Student: The target is a bacterial protein containing a ribosomal protein eL8/eL30/eS12/Gadd45 domain, and the binder is an antibody Fv, numbered sequentially along each chain.

Target: MSNRTRRRLRLRPTLPSTKRSRVKAKRRAETLRLLGLARRAGAVAPGTDAARRSVRRGEARLVLMAGDASGVQLDKIRKELKKRPIPQAILGDRATLGAAIGKAPLAAVAVTDESFATRLLQDLEHEIEVASDVEGQR

Starting design: VH: EVKLQESGPSLVKPSQTLSLTCSVTGDSLTNRFWSWIRQFPGNRLEYMGFVLIADFIGYNPSLKSRISITRDTSKNQYYLDLNSVTTEDTAVYYCANGNGDYWGQGTTVTVSS VL: DIELTQSPATLSVTPGNSVSISCRASQSLNLNGVRNYLFWYQQKSHESPRLLIKYATELVSGIPSRFSGSGSGTDFTLSINSVETEDLAVYFCQQNLGNLYTFGGGTKLEIK

The predicted pose of the binder on its target:
Amino acid sequence: MSNRTRRRLRLRPTLPSTKRSRVKAKRRAETLRLLGLARRAGAVAPGTDAARRSVRRGEARLVLMAGDASGVQLDKIRKELKKRPIPQAILGDRATLGAAIGKAPLAAVAVTDESFATRLLQDLEHEIEVASDVEGQR
Amino acid sequence: EVKLQESGPSLVKPSQTLSLTCSVTGDSLTNRFWSWIRQFPGNRLEYMGFVLIADFIGYNPSLKSRISITRDTSKNQYYLDLNSVTTEDTAVYYCANGNGDYWGQGTTVTVSS
Amino acid sequence: DIELTQSPATLSVTPGNSVSISCRASQSLNLNGVRNYLFWYQQKSHESPRLLIKYATELVSGIPSRFSGSGSGTDFTLSINSVETEDLAVYFCQQNLGNLYTFGGGTKLEIK
């Protein structure tokens, strides 16, 4: 028998059964679409190696990381970010992050344009607040 | 739960610098936009500027020569300095996070001789 | 700068009736069909502003469902169905598409 509720702390259903769950999913899709616009505008360095180079060169304004990327995959970028601190955030998973910019699954991308980076950060802050509201309330 | 609270003087003389502090509890300053907004007599709201860690700072162009927004992550505070104030800077000053979910109570600052 | 013009400046209503508040932007707030960067706030007397609506249409968690937002591009509406006495407030629209965030001039809602 399945014991998917072992701790009972997994209270949020995975089904989009509420209006607020559907709004959060739509908003995440829109943020990923904005990343796609940034890619088409030449404002994205896709993949871990390109993102690391972009940070080293002082071109990166924001680093986006997939939520399912391993610590080992991300440590390479984190070492660069210790030397040149810039904002970093989680957006989607490797598959959705890659798909948003027309690529195979990616662990990370860098955004190299200040205007796109600022807008993505503002939109991600709204997504973080909504997710925190659901998960952080007890 | 996130709480913000403004502190600083309520009366400042013309030509002086207005300095305010926003103390944040319940959240880290890291990875969020933090902003200052003021409200003039007659209810008009004005965005003064925002700060994020590292190099993302945006100032209202009308204030750019006089404004500084800084922060101290070890104290979980961020600051407003507005130089060379005049009576037209009389307002209620609010701190808020960037997406506007959390606001301080506001602090009234009067600029008068 | 993106200018926001609200109308009317003052609105008086009997509880139970519905109202609409208009916000017009000097430039489109729609970013290439992705989002409308327009937000609505409520401010009651002696209180800080409270966010009601994100991205023109998305109701904030905890805000009563009698509030709704609509519109796209340059024309936006905040609607309050069946106004209640606690809705006495000034309502502001706000945009953050431009490099400078700007607010509308506000609409004062009075309850008869």

How does the antibody sit?

Tutor: It lies mainly across two helices. Heavy-chain Phe33 and Phe56 pack around target Leu121, while heavy-chain Arg32, Asn97 and Asn99 meet Glu125. Light-chain CDR-L1 reaches the other helix, at Glu30, Arg33 and Leu37, and light-chain Tyr101 hydrogen-bonds to target Gln122. All structures and changes in binding here are computed, not measured.

Student: What comes of heavy-chain p.Asn97Tyr + light-chain p.Val34Arg?

Tutor: It ranks about the same, so the start remains the running best. Tyr97 gives up the hydrogen bond to target Glu125. Arg34 forms a salt bridge with target Glu30, but light-chain Arg35 loses its own, and the new charge lies near target Arg33. Gains and losses may cancel.

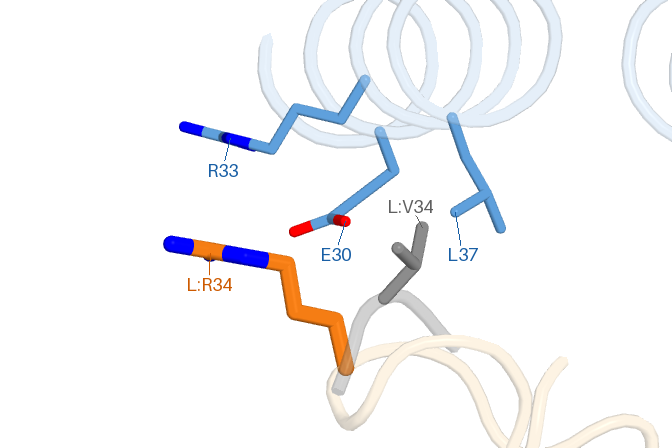
Light-chain p.Val34Arg beside target Glu30, Arg33 and Leu37, with the old side chain gray, the new one orange and the target blue. Each close-up shows one of several predicted models, with close polar atoms joined by dashes; the description keeps to bonds found in a majority of the models.

Student: And heavy-chain p.Phe33Ala + light-chain p.Tyr101Leu?

Tutor: This candidate ranks far worse, with no reliable placement on the target. Alanine lacks the ring that covered target Thr118, Leu121 and Gln122, and leucine cannot hydrogen-bond to Gln122 as tyrosine did. Either loss could be responsible.

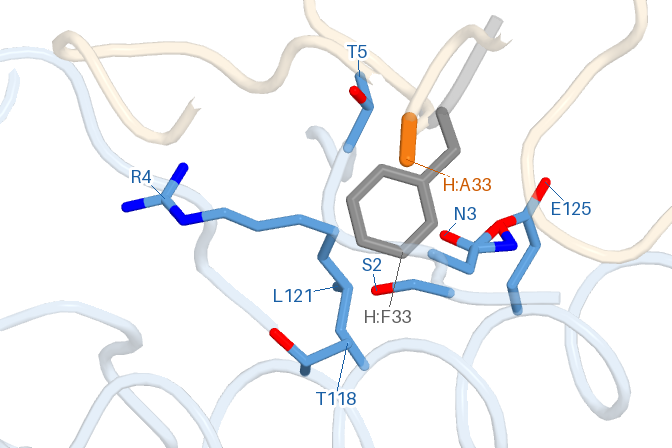
Heavy-chain p.Phe33Ala, with target residues including Thr118, Leu121 and Glu125.

Student: What about heavy-chain p.Phe33Glu + heavy-chain p.Asn99Tyr + light-chain p.Leu59Ile?

Tutor: It is a much poorer predicted binder, and its position is uncertain. Glu33 would bring a negative charge to a partly hydrophobic patch near target Glu125. Tyr99 replaces a compact amide that hydrogen-bonded to target His126, while Leu59 had no lasting contact. The effects cannot be separated.

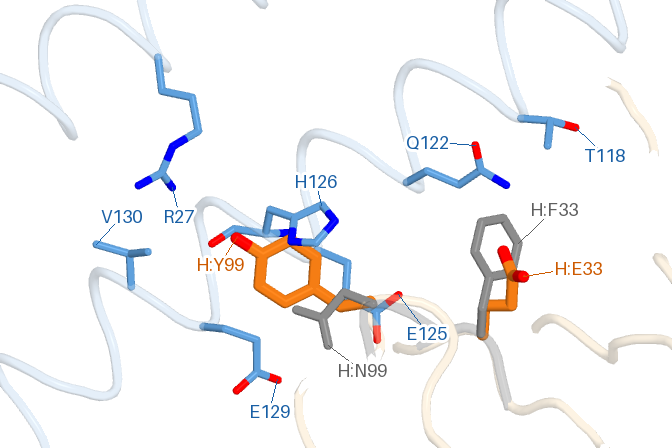
Heavy-chain p.Phe33Glu + p.Asn99Tyr, overlaid on the earlier pose near target Thr118, Gln122, Glu125 and His126.

Student: How does heavy-chain p.Asn31Arg + heavy-chain p.Gly98Leu fare?

Tutor: It ranks better and becomes the running best. Asn31 only brushed target Gln88, whereas the longer arginine packs against Ile128. Gly98 grazed target Glu125, and Leu98 makes no stable contact. The antibody shifts, and heavy-chain Asn99 now hydrogen-bonds to Glu125 and the Gln122 backbone. Leucine might help by restricting the loop, but neither edit is isolated.

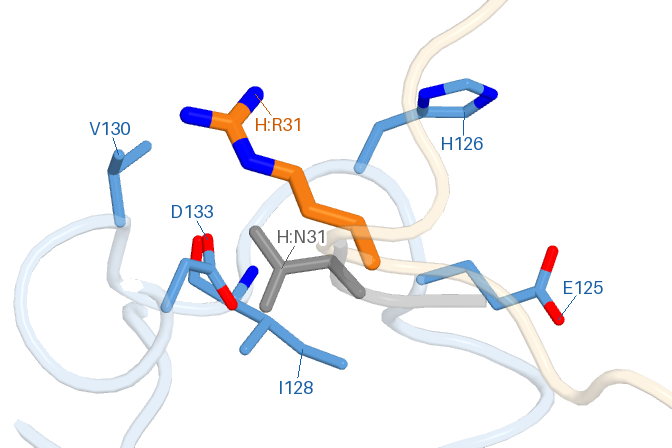
Heavy-chain p.Asn31Arg near target Glu125, Ile128 and Val130, with the old binder overlaid on the new pose.

Student: Next is light-chain p.Val34Ile + light-chain p.Asn96Asp.

Tutor: That ranks far worse than the running best, and no dependable pose emerges. Val34 rested against target Glu30 and Arg33, and isoleucine is only slightly larger. Asn96 scarcely reached target Gln122. Placing a charge at that edge could be costly, though the old contacts do not explain so large a drop.

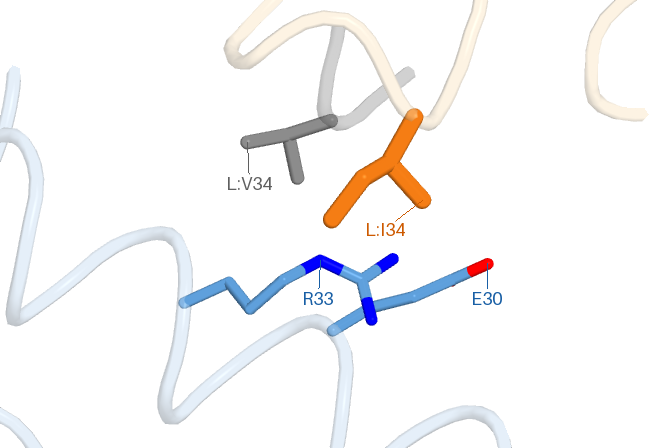
Light-chain p.Val34Ile, overlaid on the earlier pose beside target Glu30 and Arg33.

Student: What happens with heavy-chain p.Phe56Tyr + light-chain p.Tyr37Phe?

Tutor: Predicted binding is essentially unchanged, and neither edit is kept. Tyr56 retains the packing on target Pro87 and Leu121 and adds hydrogen bonding to Thr118. Phe37 settles against target Arg119, which the tyrosine by now only skimmed. Both sites stay aromatic, which may be why the swaps are tolerated.

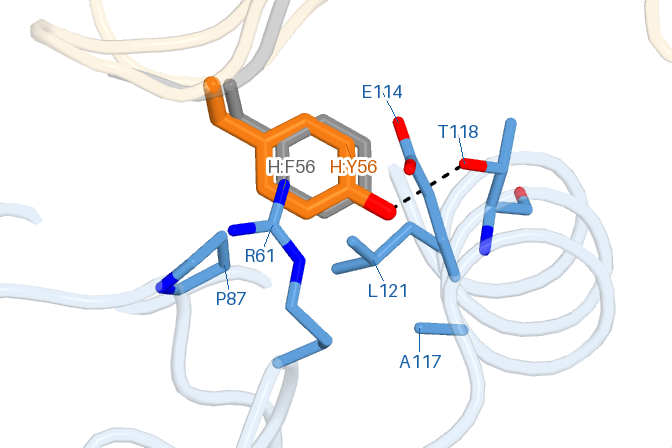
Heavy-chain p.Phe56Tyr among target Arg61, Pro87, Thr118 and Leu121.

Student: And light-chain p.Leu31Ala + light-chain p.Leu97Met?

Tutor: The candidate ranks worse. Leu31 lay against target Leu37 and Arg119, but alanine hardly reaches Leu37. Met97 packs on Arg119 as leucine did, so the lost hydrophobic bulk at 31 is the likelier cause.

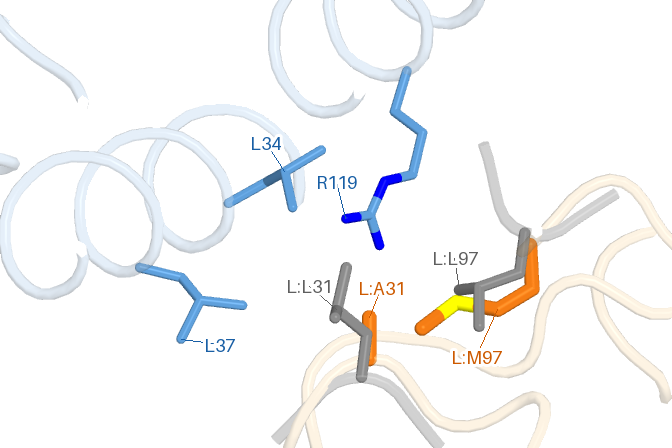
Light-chain p.Leu31Ala + p.Leu97Met near target Leu34, Leu37 and Arg119.

Student: What of light-chain p.Asn30Asp + light-chain p.Val34Ile + light-chain p.Tyr55Glu?

Tutor: This is a better predicted binder, and the running best takes on all three edits. In a shifted pose, Ile34 extends valine's packing on target Glu30 and Arg33 to the hydrophobic Leu34 and Leu37. Tyr55 had only a glancing contact with target Asp123, whereas Glu55 forms a salt bridge with Arg27, albeit near the like-charged Glu30. Position 30 has no firm contact before or after. The credit cannot be divided, but isoleucine's fit here casts suspicion on p.Asn96Asp in the earlier pair.

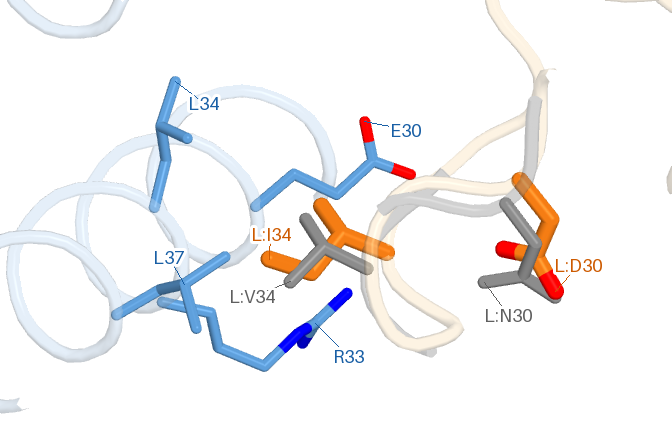
Light-chain p.Val34Ile + p.Asn30Asp, with target Glu30, Arg33, Leu34 and Leu37.

Student: How about heavy-chain p.Arg31Asn + heavy-chain p.Phe33Ile + heavy-chain p.Ile57Thr?

Tutor: It ranks worse. Arg31 packed against target Ile128 and hydrogen-bonded to its backbone, and the shorter asparagine just grazes it. Ile33 holds target Leu121 and Gln122 but loses the ring's packing on Thr118 and Glu125. Position 57 stays at the fringe of target Glu114. Reduced reach at 31 and 33 is a plausible explanation.

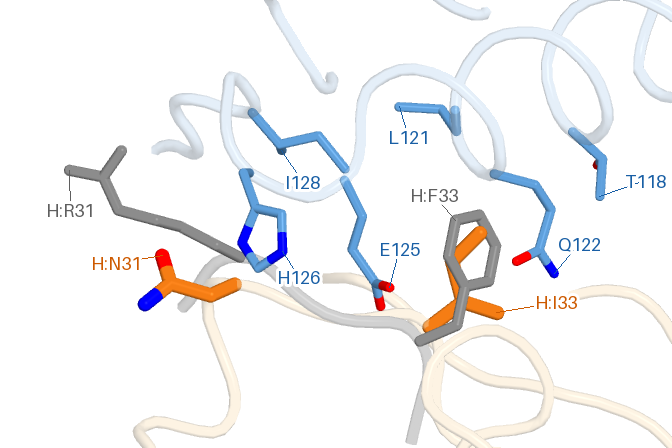
Heavy-chain p.Phe33Ile + p.Arg31Asn near target Thr118, Leu121, Glu125 and Ile128.

Student: Then heavy-chain p.Leu52Ile + light-chain p.Leu31Pro?

Tutor: It ranks far below the running best. Leu52 spanned target Pro87, Leu121 and Ile128, while isoleucine, branching closer to the backbone, keeps only Leu121. Pro31 loses target Leu37 and Arg119 and may distort its loop. Heavy-chain Arg31 also loses its hydrogen bond to Ile128. Shape seems to matter as well as hydrophobicity.

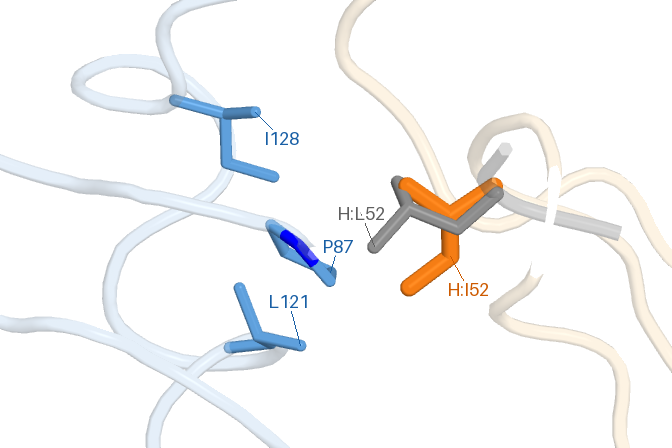
Heavy-chain p.Leu52Ile with target Pro87, Leu121 and Ile128.

Student: What does heavy-chain p.Phe33His + light-chain p.Asn99Tyr do?

Tutor: It gives a far poorer predicted binder. His33 adds a hydrogen bond to target Glu125 but no longer packs on it or Thr118. Light-chain Tyr99 trades asparagine's hydrogen bond to target Ser115 for packing on Glu114. A smaller, polar ring may suit the Leu121 patch less well, though either edit could contribute.

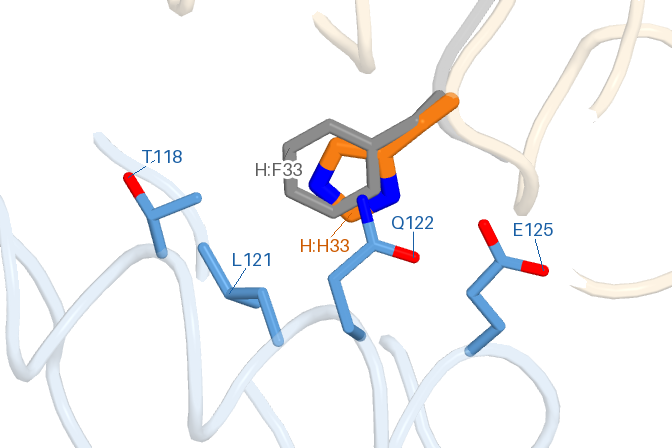
Heavy-chain p.Phe33His against target Thr118, Leu121, Gln122 and Glu125.

Student: And heavy-chain p.Phe33Ile + light-chain p.Asn32Tyr?

Tutor: This one ranks much worse. The antibody moves, and of phenylalanine's packing partners Ile33 retains only target Leu121. Tyr32 lies against target Leu37, as asparagine did. The drop exceeds that of the earlier Ile33 candidate, so tyrosine may add a cost that its contacts do not reveal.

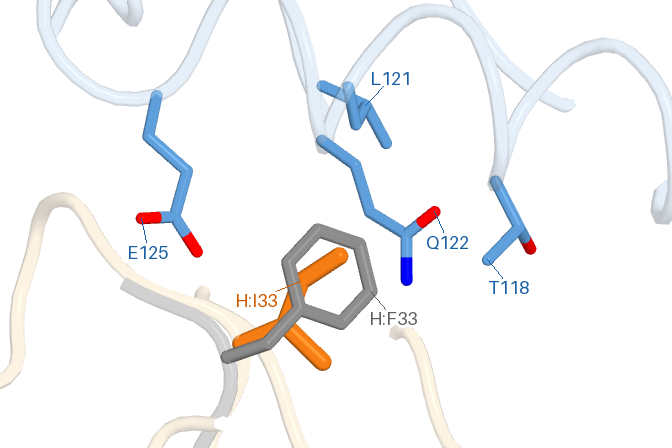
Heavy-chain p.Phe33Ile alongside target Thr118, Leu121, Gln122 and Glu125.

Student: Where does heavy-chain p.Asn99Ser + light-chain p.Arg35His land?

Tutor: It ranks far worse. Arg35 formed salt bridges with target Glu30 and Asp123, but histidine, shorter and mostly neutral, merely rests on Glu30. Ser99 keeps the hydrogen bond to target Glu125 and loses the one to the Gln122 backbone. The pose changes too, perhaps because both chains give up polar anchors.

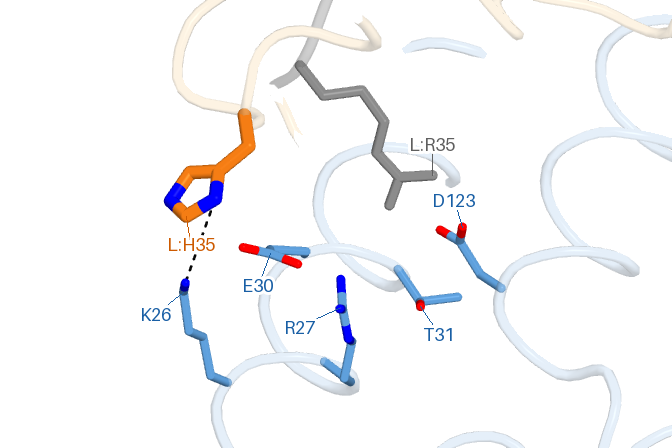
Light-chain p.Arg35His near target Arg27, Glu30, Thr31 and Asp123.

Student: What about heavy-chain p.Arg32Pro + heavy-chain p.Phe56Asn + heavy-chain p.Asn99Val?

Tutor: It is a much poorer predicted binder, with no trustworthy pose. Proline removes the charge that paired with target Glu125, asparagine replaces the ring lying on Pro87 and Leu121, and valine's side chain cannot hydrogen-bond to Gln122 or Glu125. Any of these might be enough.

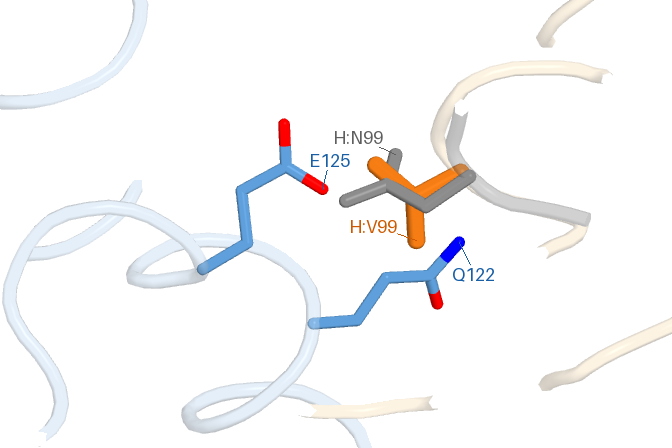
Heavy-chain p.Asn99Val with target Gln122 and Glu125.

Student: And heavy-chain p.Leu29Ile + heavy-chain p.Asp55Thr?

Tutor: The pair ranks better and joins the running best. Asp55 only skirted target Arg61 and Pro85. Threonine, offering both a hydroxyl and a methyl group, packs on Pro85 and hydrogen-bonds to its backbone. That is the likelier source of the gain, although position 29, with no sustained contact either way, could act indirectly.

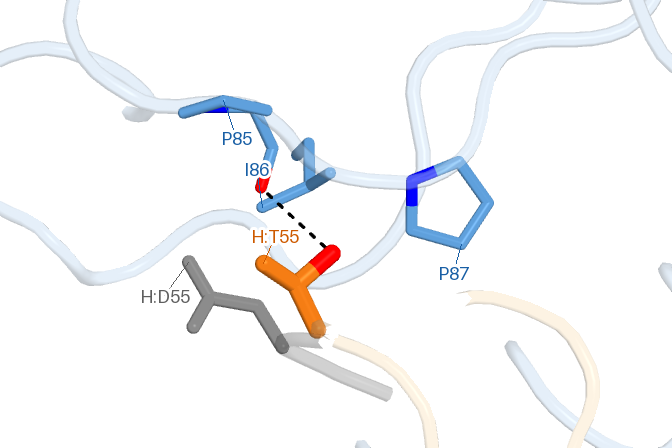
Heavy-chain p.Asp55Thr beside target Pro85, Ile86 and Pro87.

Student: How does heavy-chain p.Arg31Leu + light-chain p.Tyr101Leu compare?

Tutor: It ranks far worse. Heavy-chain Leu31 keeps arginine's packing on target Val130 and adds Ile128. Light-chain Leu101, however, loses the hydrogen bond to target Gln122, and heavy-chain Phe33 loses its hold on Glu125. Both candidates carrying Leu101 fall sharply, which suggests that the tyrosine matters, although it never changes alone.

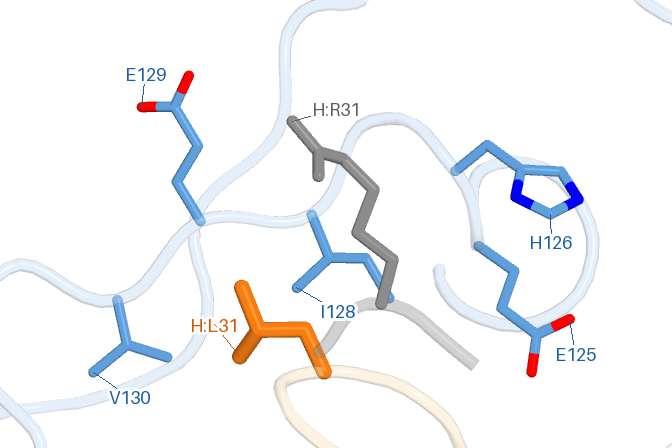
Heavy-chain p.Arg31Leu near target Glu125, Ile128 and Val130.

Student: Which design is best overall?

Tutor: The one with heavy-chain p.Leu29Ile + p.Asn31Arg + p.Asp55Thr + p.Gly98Leu and light-chain p.Asn30Asp + p.Val34Ile + p.Tyr55Glu. It is a far better predicted binder than the start, and its interface is modelled with confidence.

Final design: VH: EVKLQESGPSLVKPSQTLSLTCSVTGDSITRRFWSWIRQFPGNRLEYMGFVLIATFIGYNPSLKSRISITRDTSKNQYYLDLNSVTTEDTAVYYCANLNGDYWGQGTTVTVSS VL: DIELTQSPATLSVTPGNSVSISCRASQSLDLNGIRNYLFWYQQKSHESPRLLIKEATELVSGIPSRFSGSGSGTDFTLSINSVETEDLAVYFCQQNLGNLYTFGGGTKLEIK

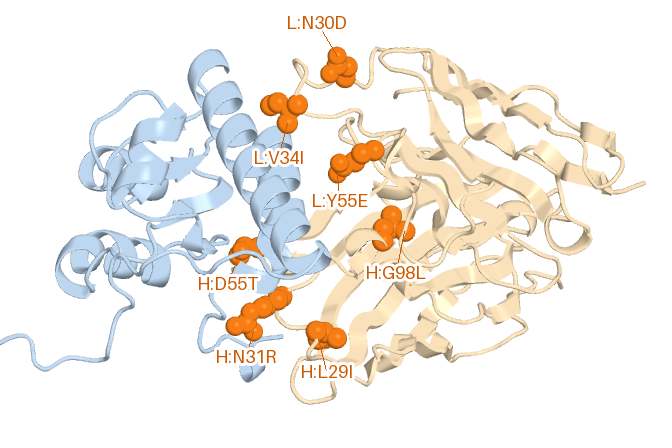
The final complex, with the target pale blue, the binder pale orange and side chains that differ from the start as orange spheres.

Student: So what does this target want from a binder?

Tutor: The predictions favor hydrophobic cover over target Leu121 and Pro87, from heavy-chain Phe33, Leu52 and an aromatic ring at 56. Around it they favor polar partners: heavy-chain Arg32 and Asn99 for target Glu125, light-chain Tyr101 for Gln122, and light-chain Arg35 for Glu30 and Asp123.

At the edges, they favor light-chain Leu31 and Ile34 against target Leu37, heavy-chain Thr55 at Pro85, and heavy-chain Arg31 reaching toward Ile128 and Val130. Light-chain Glu55 is less certain, since its salt bridge to Arg27 is absent from the final model while Glu30 remains close.

They disfavor smaller or polar replacements for heavy-chain Phe33, trimming light-chain Leu31, removing the polar anchors, and probably a negative charge at light-chain 96. Because every candidate combines edits, each preference is an inference, best supported for heavy-chain Phe33, where every replacement appears in a poorer predicted binder.